The target was a DUF72 domain-containing protein from a bacterium of the FCB group, possibly represented here by a single domain.

Target sequence: MTPEPGFLHIGTMGWTYRDWLGSFYPRDADRKVLLQHYARVFDALEIDSTFHFIPRPEVVTSWHDRTPGTFRFTAKLPGEITHERGLVDTEDLLTPFLASMALLGERLGCVLVQLPPGFRCNKETFSRVGSFLKLLPASDFRFAFEFRHGSWIKAEVFDLLRTHGVAWTMQDHPRIMPIVPEITADFTYIRWMGNTEDPRIGHFRESVVDRTQELIKWAERLKRDILPRVDTLYGFFNNYYSGHSPTDCNRMKRLLGLDTAAPDFDRQLSLF

The binding site combined helix and loop residues, including the aromatic Y17, H52 and F53 and the positively charged R18, R31 and R56. The binder was a nanobody, and both chains were numbered sequentially, without an antibody numbering scheme.

Starting nanobody: EVQLVESGGGLVQAGGSLRLSCVASGIDDDEVPSAWYRQPPGNERDWVATIFADQTKYADSVKGRFTVSRDNAKNTLYLQMNSLEPEDTATYYCWDEFLSIWGQGTLVTVSS

Here is the predicted structure of the unmutated complex.
């Protein structure tokens, strides 16, 4: 199976890191054009800053104008909706968030609804998720749910998501959640989180945790069990997965038989 | 070699004010958030305030008393703290997503 560019979107969480100057970006790269440099190498990016704030229309338009038409963003839902309000009384935030993100047009691949670890599955919270799903304009936008408590690993939860065409987010986050390879939509969403408390990772300039075996197992699972069942995959690496998420992205893409055009990245490495 | 340098802490009476500063070249970037955290003695580090471009957000415990701001010409993040209470006693840290580092912090002690 040879994945198509519009089928398989593997990228990083965030793109603006000082430690990537000289390790992914040219050492002297202008900080105002880092997104343009990023988009020459990868075609997908998870925006995490939207967790803190609904971005202004001009910011979203800038992201659109700085990337090619084949580029895909995903964005975290604001934390006020998920963490502070617990999915209750959310329309006054959800509506303007989606209106702003819609300025990405086809470049908006998915909205990630990430719930906190304290959001446990019970009768009340299951009902909150059901009510929130009814608010989501799933015919216009793709949504993925990331739960951070094992109580959500249930057939009725997967069936609820499936009913709404919303993806269950798979995560490699071993201190928080097991890997749960459930398909609940015609697309899937994967987050390679690693361990944010790993003392071996003191910077993001290079890979320092050997993830070779984990990545081989993921590539086998993707080829055998996941890619045949979805039209689109979004997958993102946290810097804490190995220490340097661009390296992890390239390794996964190579294991899946994808090539990247990364002349500046490869030229920088060869000069060392 | 780039460091976050917090300053402006000290001893202040309840009801007083302090302005904290945090200096680094990466702080002048409107593409990533910057934040203030505090660690009360013997406790975990707590979020205080975040700024992203011209948008700000505050922890409930400091709303209306603290103001975060940024001066891009000086590469400086500020925290203006007014109406200080003894419960505000902590070591204050700045954080910037581009830099992904913590400074040494600056101690604020609010006496009753």
């Amino acid at each position: 199976m040879t994945p198509e560019p519009g089928f398989l979107h593997i990228g990083t969480m965030g793109w603006t890191y000082r430690d990537w100057l000289g390790s992914f970006y040219p050492r002297d790269a202008d900080r105002k054009v880092l997104l343009q440099h990023y988009a020459r190498v990868f075609d997908a990016l998870e925006i995490d800053s939207t967790f803190h704030f609904i971005p202004r229309p001009e910011v979203v338009t800038s992201w659109h104008d700085r990337t090619p038409g084949t580029f895909r963003f995903t964005a975290k839902l604001p934390g006020e909706i998920t963490h502070e309000r617990g999915l209750v009384d959310t329309e006054d935030l959800l509506t303007p968030f989606l209106a702003s993100m819609a300025l990405l047009g086809e470049r908006l691949g998915c909205v990630l609804v990430q719930l906190p670890p304290g959001f446990r599955c019970n009768k009340e919270t299951f009902s909150r998720v059901g009510s929130f799903l009814k608010l989501l304009p799933a015919s216009d936008f793709r949504f993925a749910f990331e739960f951070r408590h094992g109580s959500w690993i249930k057939a009725e939860v997967f069936d609820l998501l499936r009913t709404h065409g919303v993806a269950w987010t798979m995560q490699d986050h071993p201190r928080i959640m097991p890997i749960v390879p459930e398909i609940t939509a015609d697309f899937t969403y994967i987050r390679w989180m690693g361990n944010t408390e790993d003392p071996r990772i003191g910077h993001f300039r290079e890979s320092v945790v050997d993830r070779t075996q984990e990545l081989i197992k993921w590539a086998e699972r993707l080829k055998r069990d996941i890619l045949p069942r979805v039209d689109t995959l979004y997958g993102f690496f946290n810097n804490y997965y190995s220490g340097h998420s661009p390296t992890d992205c390239n390794r996964m893409k190579r294991l899946l038989g994808l090539d990247t055009a990364a002349p500046d990245f490869d030229r920088q490495l060869s000069l060392f | 070699e780039v460091q976050l340098v917090e300053s402006g802490g000290g001893l202040v009476q309840a009801g007083g004010s302090l302005r904290l500063s945090c200096v680094a070249s990466g702080i002048d970037d409107d593409e990533v958030p910057s934040a203030w955290y505090r660690q009360p003695p013997g406790n975990e580090r707590d979020w205080v305030a975040t700024i992203f471009a011209d948008q700000t957000k505050y922890a409930d415990s400091v709303k209306g008393r603290f103001t975060v701001s940024r001066d891009n010409a000086k590469n400086t993040l500020y925290l203006q703290m007014n109406s200080l209470e003894p419960e505000d006693t902590a070591t204050y840290y700045c954080w910037d997503e581009f830099l992904s580092i913590w400074g040494q912090g600056t101690l604020v002690t609010v006496s009753s």

All structures and binding effects were computed rather than measured, and may be mistaken. Each round introduced mutations into the template, the best design up to that point.

## Round 1: G26D/D54E

With G26D/D54E included, the binder was predicted to track the template closely. In CDR1, D26 kept the backbone hydrogen bond to target R31 and added a salt bridge to target R18. In CDR2, the longer E54 lost the salt bridge to target R56. Binder K57 gained a salt bridge to target E84 but lost its hydrogen bond to target H52, and binder Q55 no longer rested against target R56. Gains and losses may have cancelled, and the template was kept.

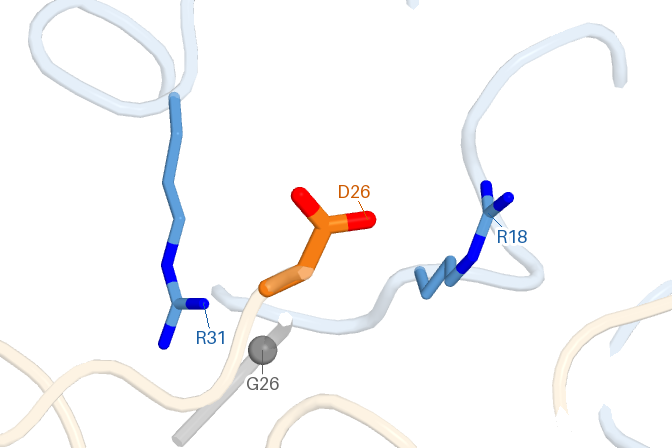
G26D near target R18 and R31, with the old side chain in gray, the new one in orange and target residues in blue. Dashes in these pictures mark polar contacts in a single prediction; only those that persist from model to model count as bonds in the text.

## Round 2: V32Y/D54Y/I101M

V32Y/D54Y/I101M made predicted binding far weaker. In the template, V32 of CDR1 lay against target T16, D54 paired with target R56, and I101 of CDR3 had no consistent contact. The variant could not be placed reliably on the target. Two bulky tyrosines may have crowded the interface, but no single mutation could be blamed. All three were discarded.

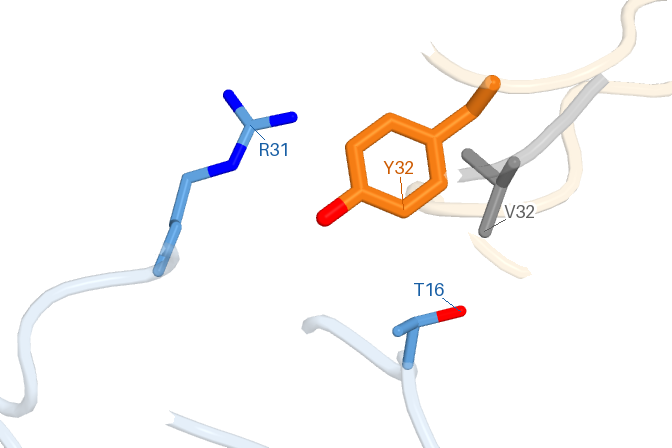
V32Y beside target T16 and R31.

## Round 3: K57R

Put simply, K57R made the modelled binder stick more tightly. This CDR2 lysine had hydrogen-bonded to the backbone of target H52 and leaned on target F53. Arginine preserved both contacts and added a salt bridge to target E84. Its broad guanidinium group can donate hydrogen bonds in several directions, which probably let it serve both polar partners at once. The variant became the template.

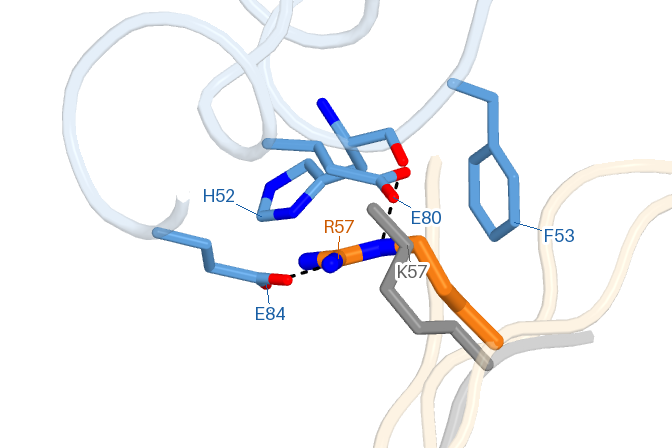
K57R among target H52, F53, E80 and E84.

## Round 4: G26V/T50N/D54N

The combination modelled here, G26V/T50N/D54N, appeared to impair binding. Binder V26 lost the backbone hydrogen bond to target R31, and the neutral N54 could not form a salt bridge with target R56. In CDR2, T50 had touched both H52 and F53 of the target, whereas N50 hydrogen-bonded to H52 but left F53. New contacts from binder E31 to target T16, and from the binder A53 backbone to target R56, apparently did not compensate. The template was unchanged.

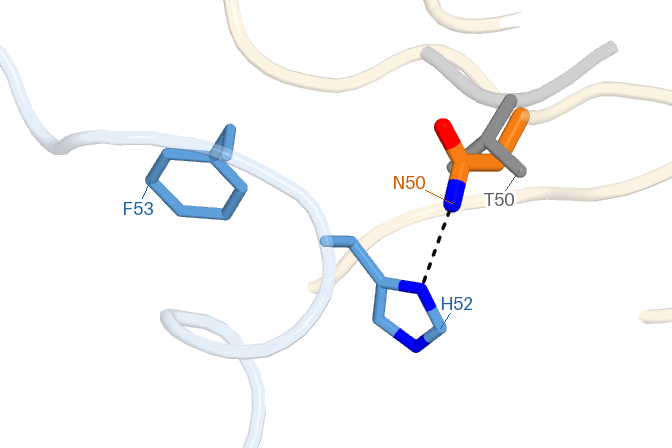
T50N next to target H52 and F53.

## Round 5: S100R

S100R seemed to leave predicted affinity intact. The small CDR3 serine had sat against target F204, while the longer arginine lay against target Y17 instead. Exchanging one aromatic neighbor for another brought no evident advantage, and S100 was retained.

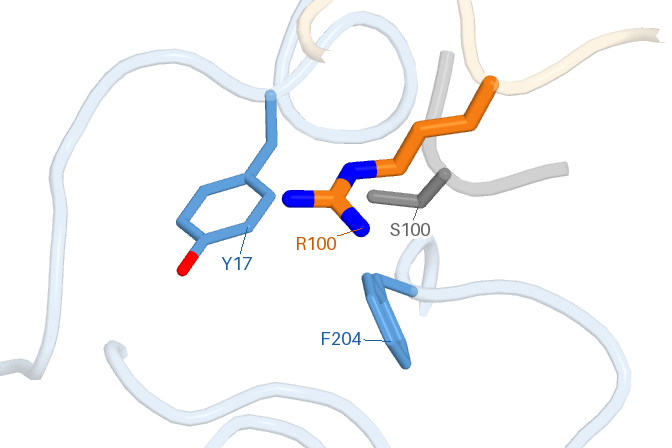
S100R with target Y17 and F204.

## Round 6: D28G/E31D/A53G

As long as D28G/E31D/A53G was included, the binder was expected to outbind the template. In CDR1, G28 gave up the salt bridge to target R31. Binder position 31 took up that role, the glutamate having paired with target R66 and the shorter aspartate now pairing with target R31. Binder position 53 in CDR2 had no lasting contact before or after. D31 may have been better placed, or the glycines may have eased the loops into position, but these effects were not separated. All three mutations were carried forward.

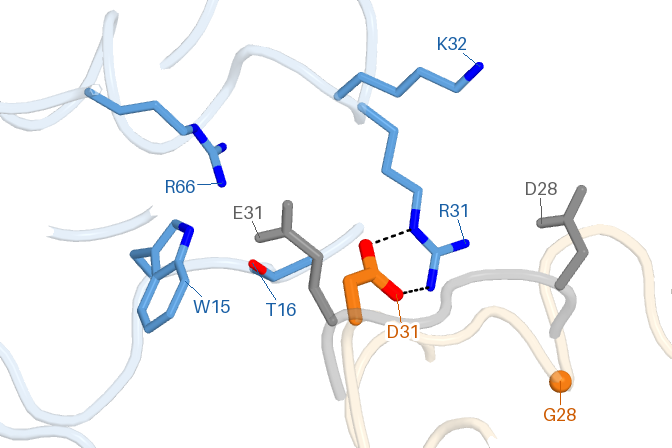
E31D and D28G near target T16, R31 and R66.

## Round 7: F52M

F52M made predicted binding no different. Methionine at this CDR2 position nestled against target S49 and F53, as phenylalanine had. A flexible hydrophobic chain could apparently stand in for the aromatic ring. The template kept F52.

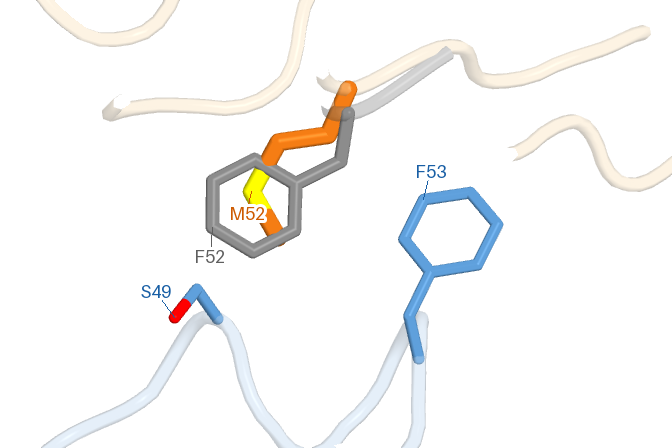
F52M alongside target S49 and F53.

## Round 8: D29E

In short, D29E was predicted to leave the binder sticking about as before. In this template, D29 of CDR1 touched target R31 without forming a salt bridge. The longer glutamate kept the contact and formed one. Because binder D31 already paired with that arginine, a second acid may have had little to add. The mutation was not adopted.

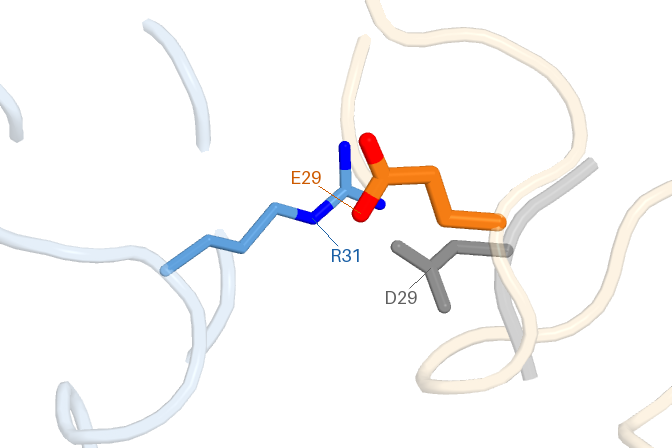
D29E beside target R31.

## Round 9: D29Q/F52L

The next pair modelled was D29Q/F52L, and it appeared to enhance binding. Binder Q29 still lay against target R31, now without a charge. Binder L52 stayed on target F53 but no longer reached target S49. The contacts alone did not explain the gain, and neither mutation was tested separately. This variant became the template.

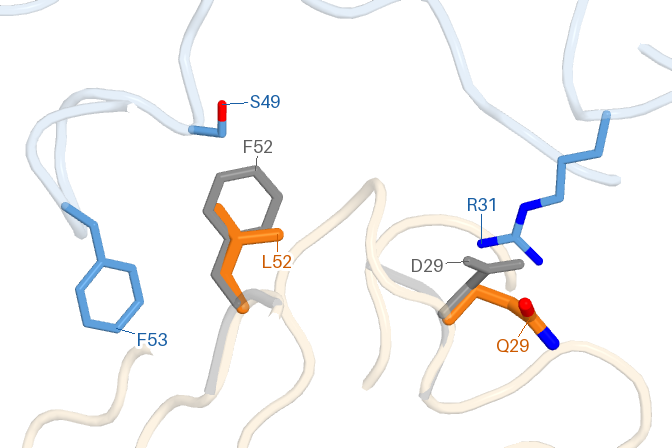
F52L and D29Q with target R31, S49 and F53.

## Round 10: D54E/E97D

D54E/E97D seemed to preserve predicted affinity. As in round 1, binder E54 lost the salt bridge to target R56, and binder Q55 slipped off that arginine. Position 97 in CDR3 only grazed target T16 and Y17 with either acid. The bridge to R56 therefore looked dispensable. The template stayed in place.

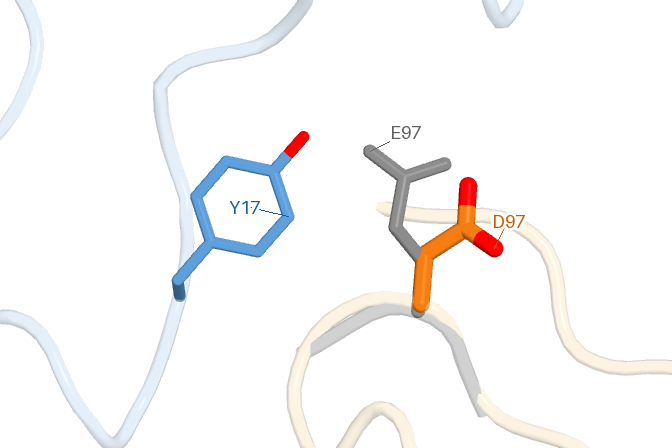
E97D near target Y17.

## Round 11: T50K/L52I/T56D

With T50K/L52I/T56D present, the binder was predicted to underperform the template by a wide margin. All three CDR2 residues had faced target F53: T50 and L52 closely, T56 only marginally. No dependable bound structure emerged. Placing two charges beside an aromatic surface may have been costly, as may the altered branching of isoleucine. The set was dropped.

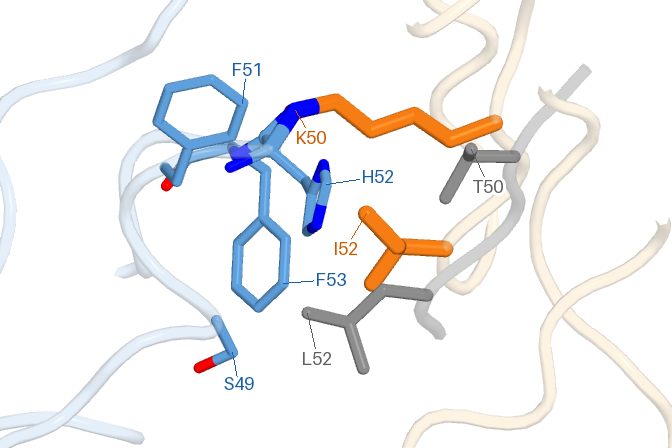
T50K and L52I with target S49, F51, H52 and F53.

## Round 12: Q55Y/R57H/F98D

Q55Y/R57H/F98D made computed binding much weaker. Binder Q55 had contacted target F53 and R56 and hydrogen-bonded to the backbone of target I54, while binder R57 had engaged target H52, F53 and E84. In CDR3, F98 had fitted against target T16, Y17, R18 and R31, with a backbone hydrogen bond to R18. The variant's binding mode was uncertain. Aspartate could hardly replace a large nonpolar ring, and histidine lacks the reach of arginine, but their separate costs were unknown. None was kept.

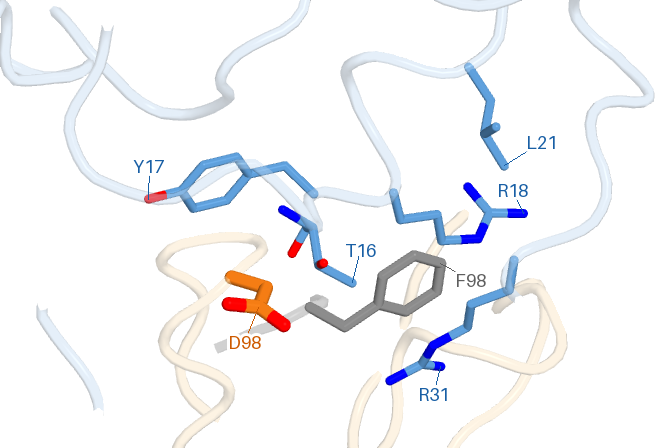
F98D, laid onto the earlier design's pose, with target T16, Y17, R18, L21 and R31.

## Round 13: D31F

Put simply, D31F was expected to make the binder stick far less tightly. It removed the acid paired with target R31, and no trustworthy complex was obtained. This single mutation suggested that binder position 31 needed its negative charge, could not accommodate a ring, or both. D31 was retained.

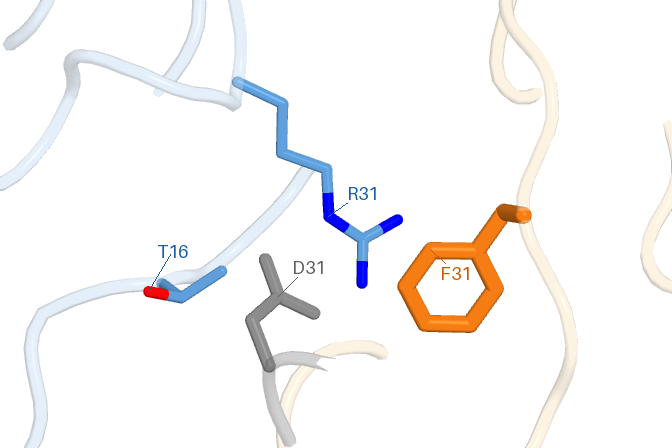
D31F, laid onto the earlier design's pose, near target T16 and R31.

## Round 14: V32W

Modelled on its own, V32W appeared to impair binding severely. Tryptophan kept the contact with target T16 and also reached target R31, and binder E97 gained a hydrogen bond to target T16. However, the salt bridge between binder D31 and target R31 disappeared. The large indole probably displaced that pair, a crowding effect consistent with round 2. V32 was kept.

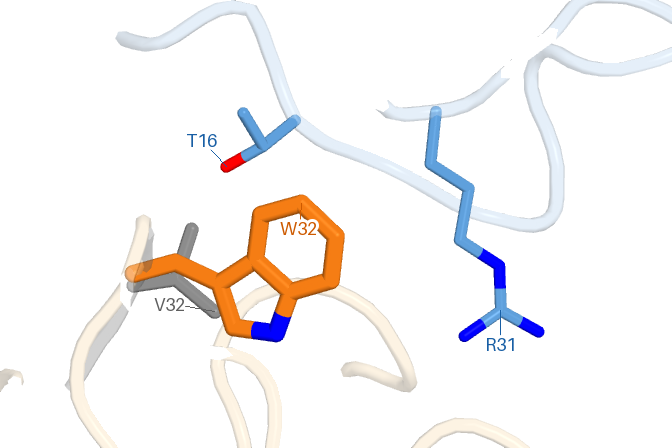
V32W beside target T16 and R31.

## The final design

The best design came from round 9 and carried D28G/D29Q/E31D/F52L/A53G/K57R. Its interface was modelled with confidence, and its predicted binding was far better than that of the starting nanobody.

Final nanobody: EVQLVESGGGLVQAGGSLRLSCVASGIGQDDVPSAWYRQPPGNERDWVATILGDQTRYADSVKGRFTVSRDNAKNTLYLQMNSLEPEDTATYYCWDEFLSIWGQGTLVTVSS

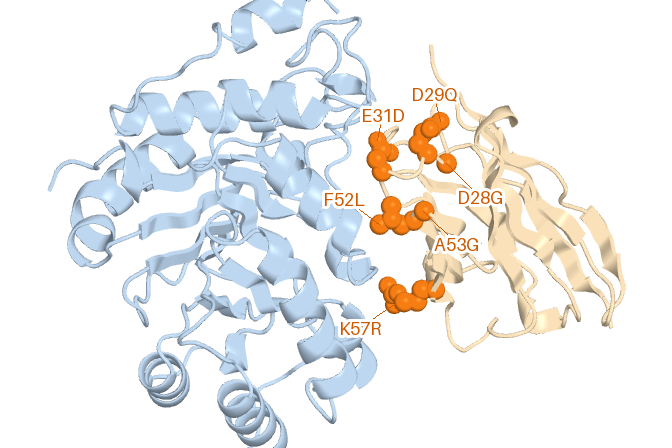
The final complex, with the target in pale blue, the binder in pale orange and side chains that differ from the start as orange spheres.

Around target R31 and T16, the predictions favored a short acid at binder position 31 and a compact valine at 32. Around target H52 and F53, they favored arginine at binder position 57, reaching target E84, and a hydrophobic residue at 52, where leucine, methionine and phenylalanine all fitted. Binder T50, Q55 and F98 also carried the modelled interface, with F98 on the target T16–R18 segment, although each was changed only in combination.

The predictions argued against large aromatic residues at binder positions 31 and 32 and, less certainly, against new charges at 50 and 56. Extra salt bridges were not reliably rewarded, so the designs they favored supplied well-placed partners for target R31 and E84 while preserving the nonpolar contact with target F53.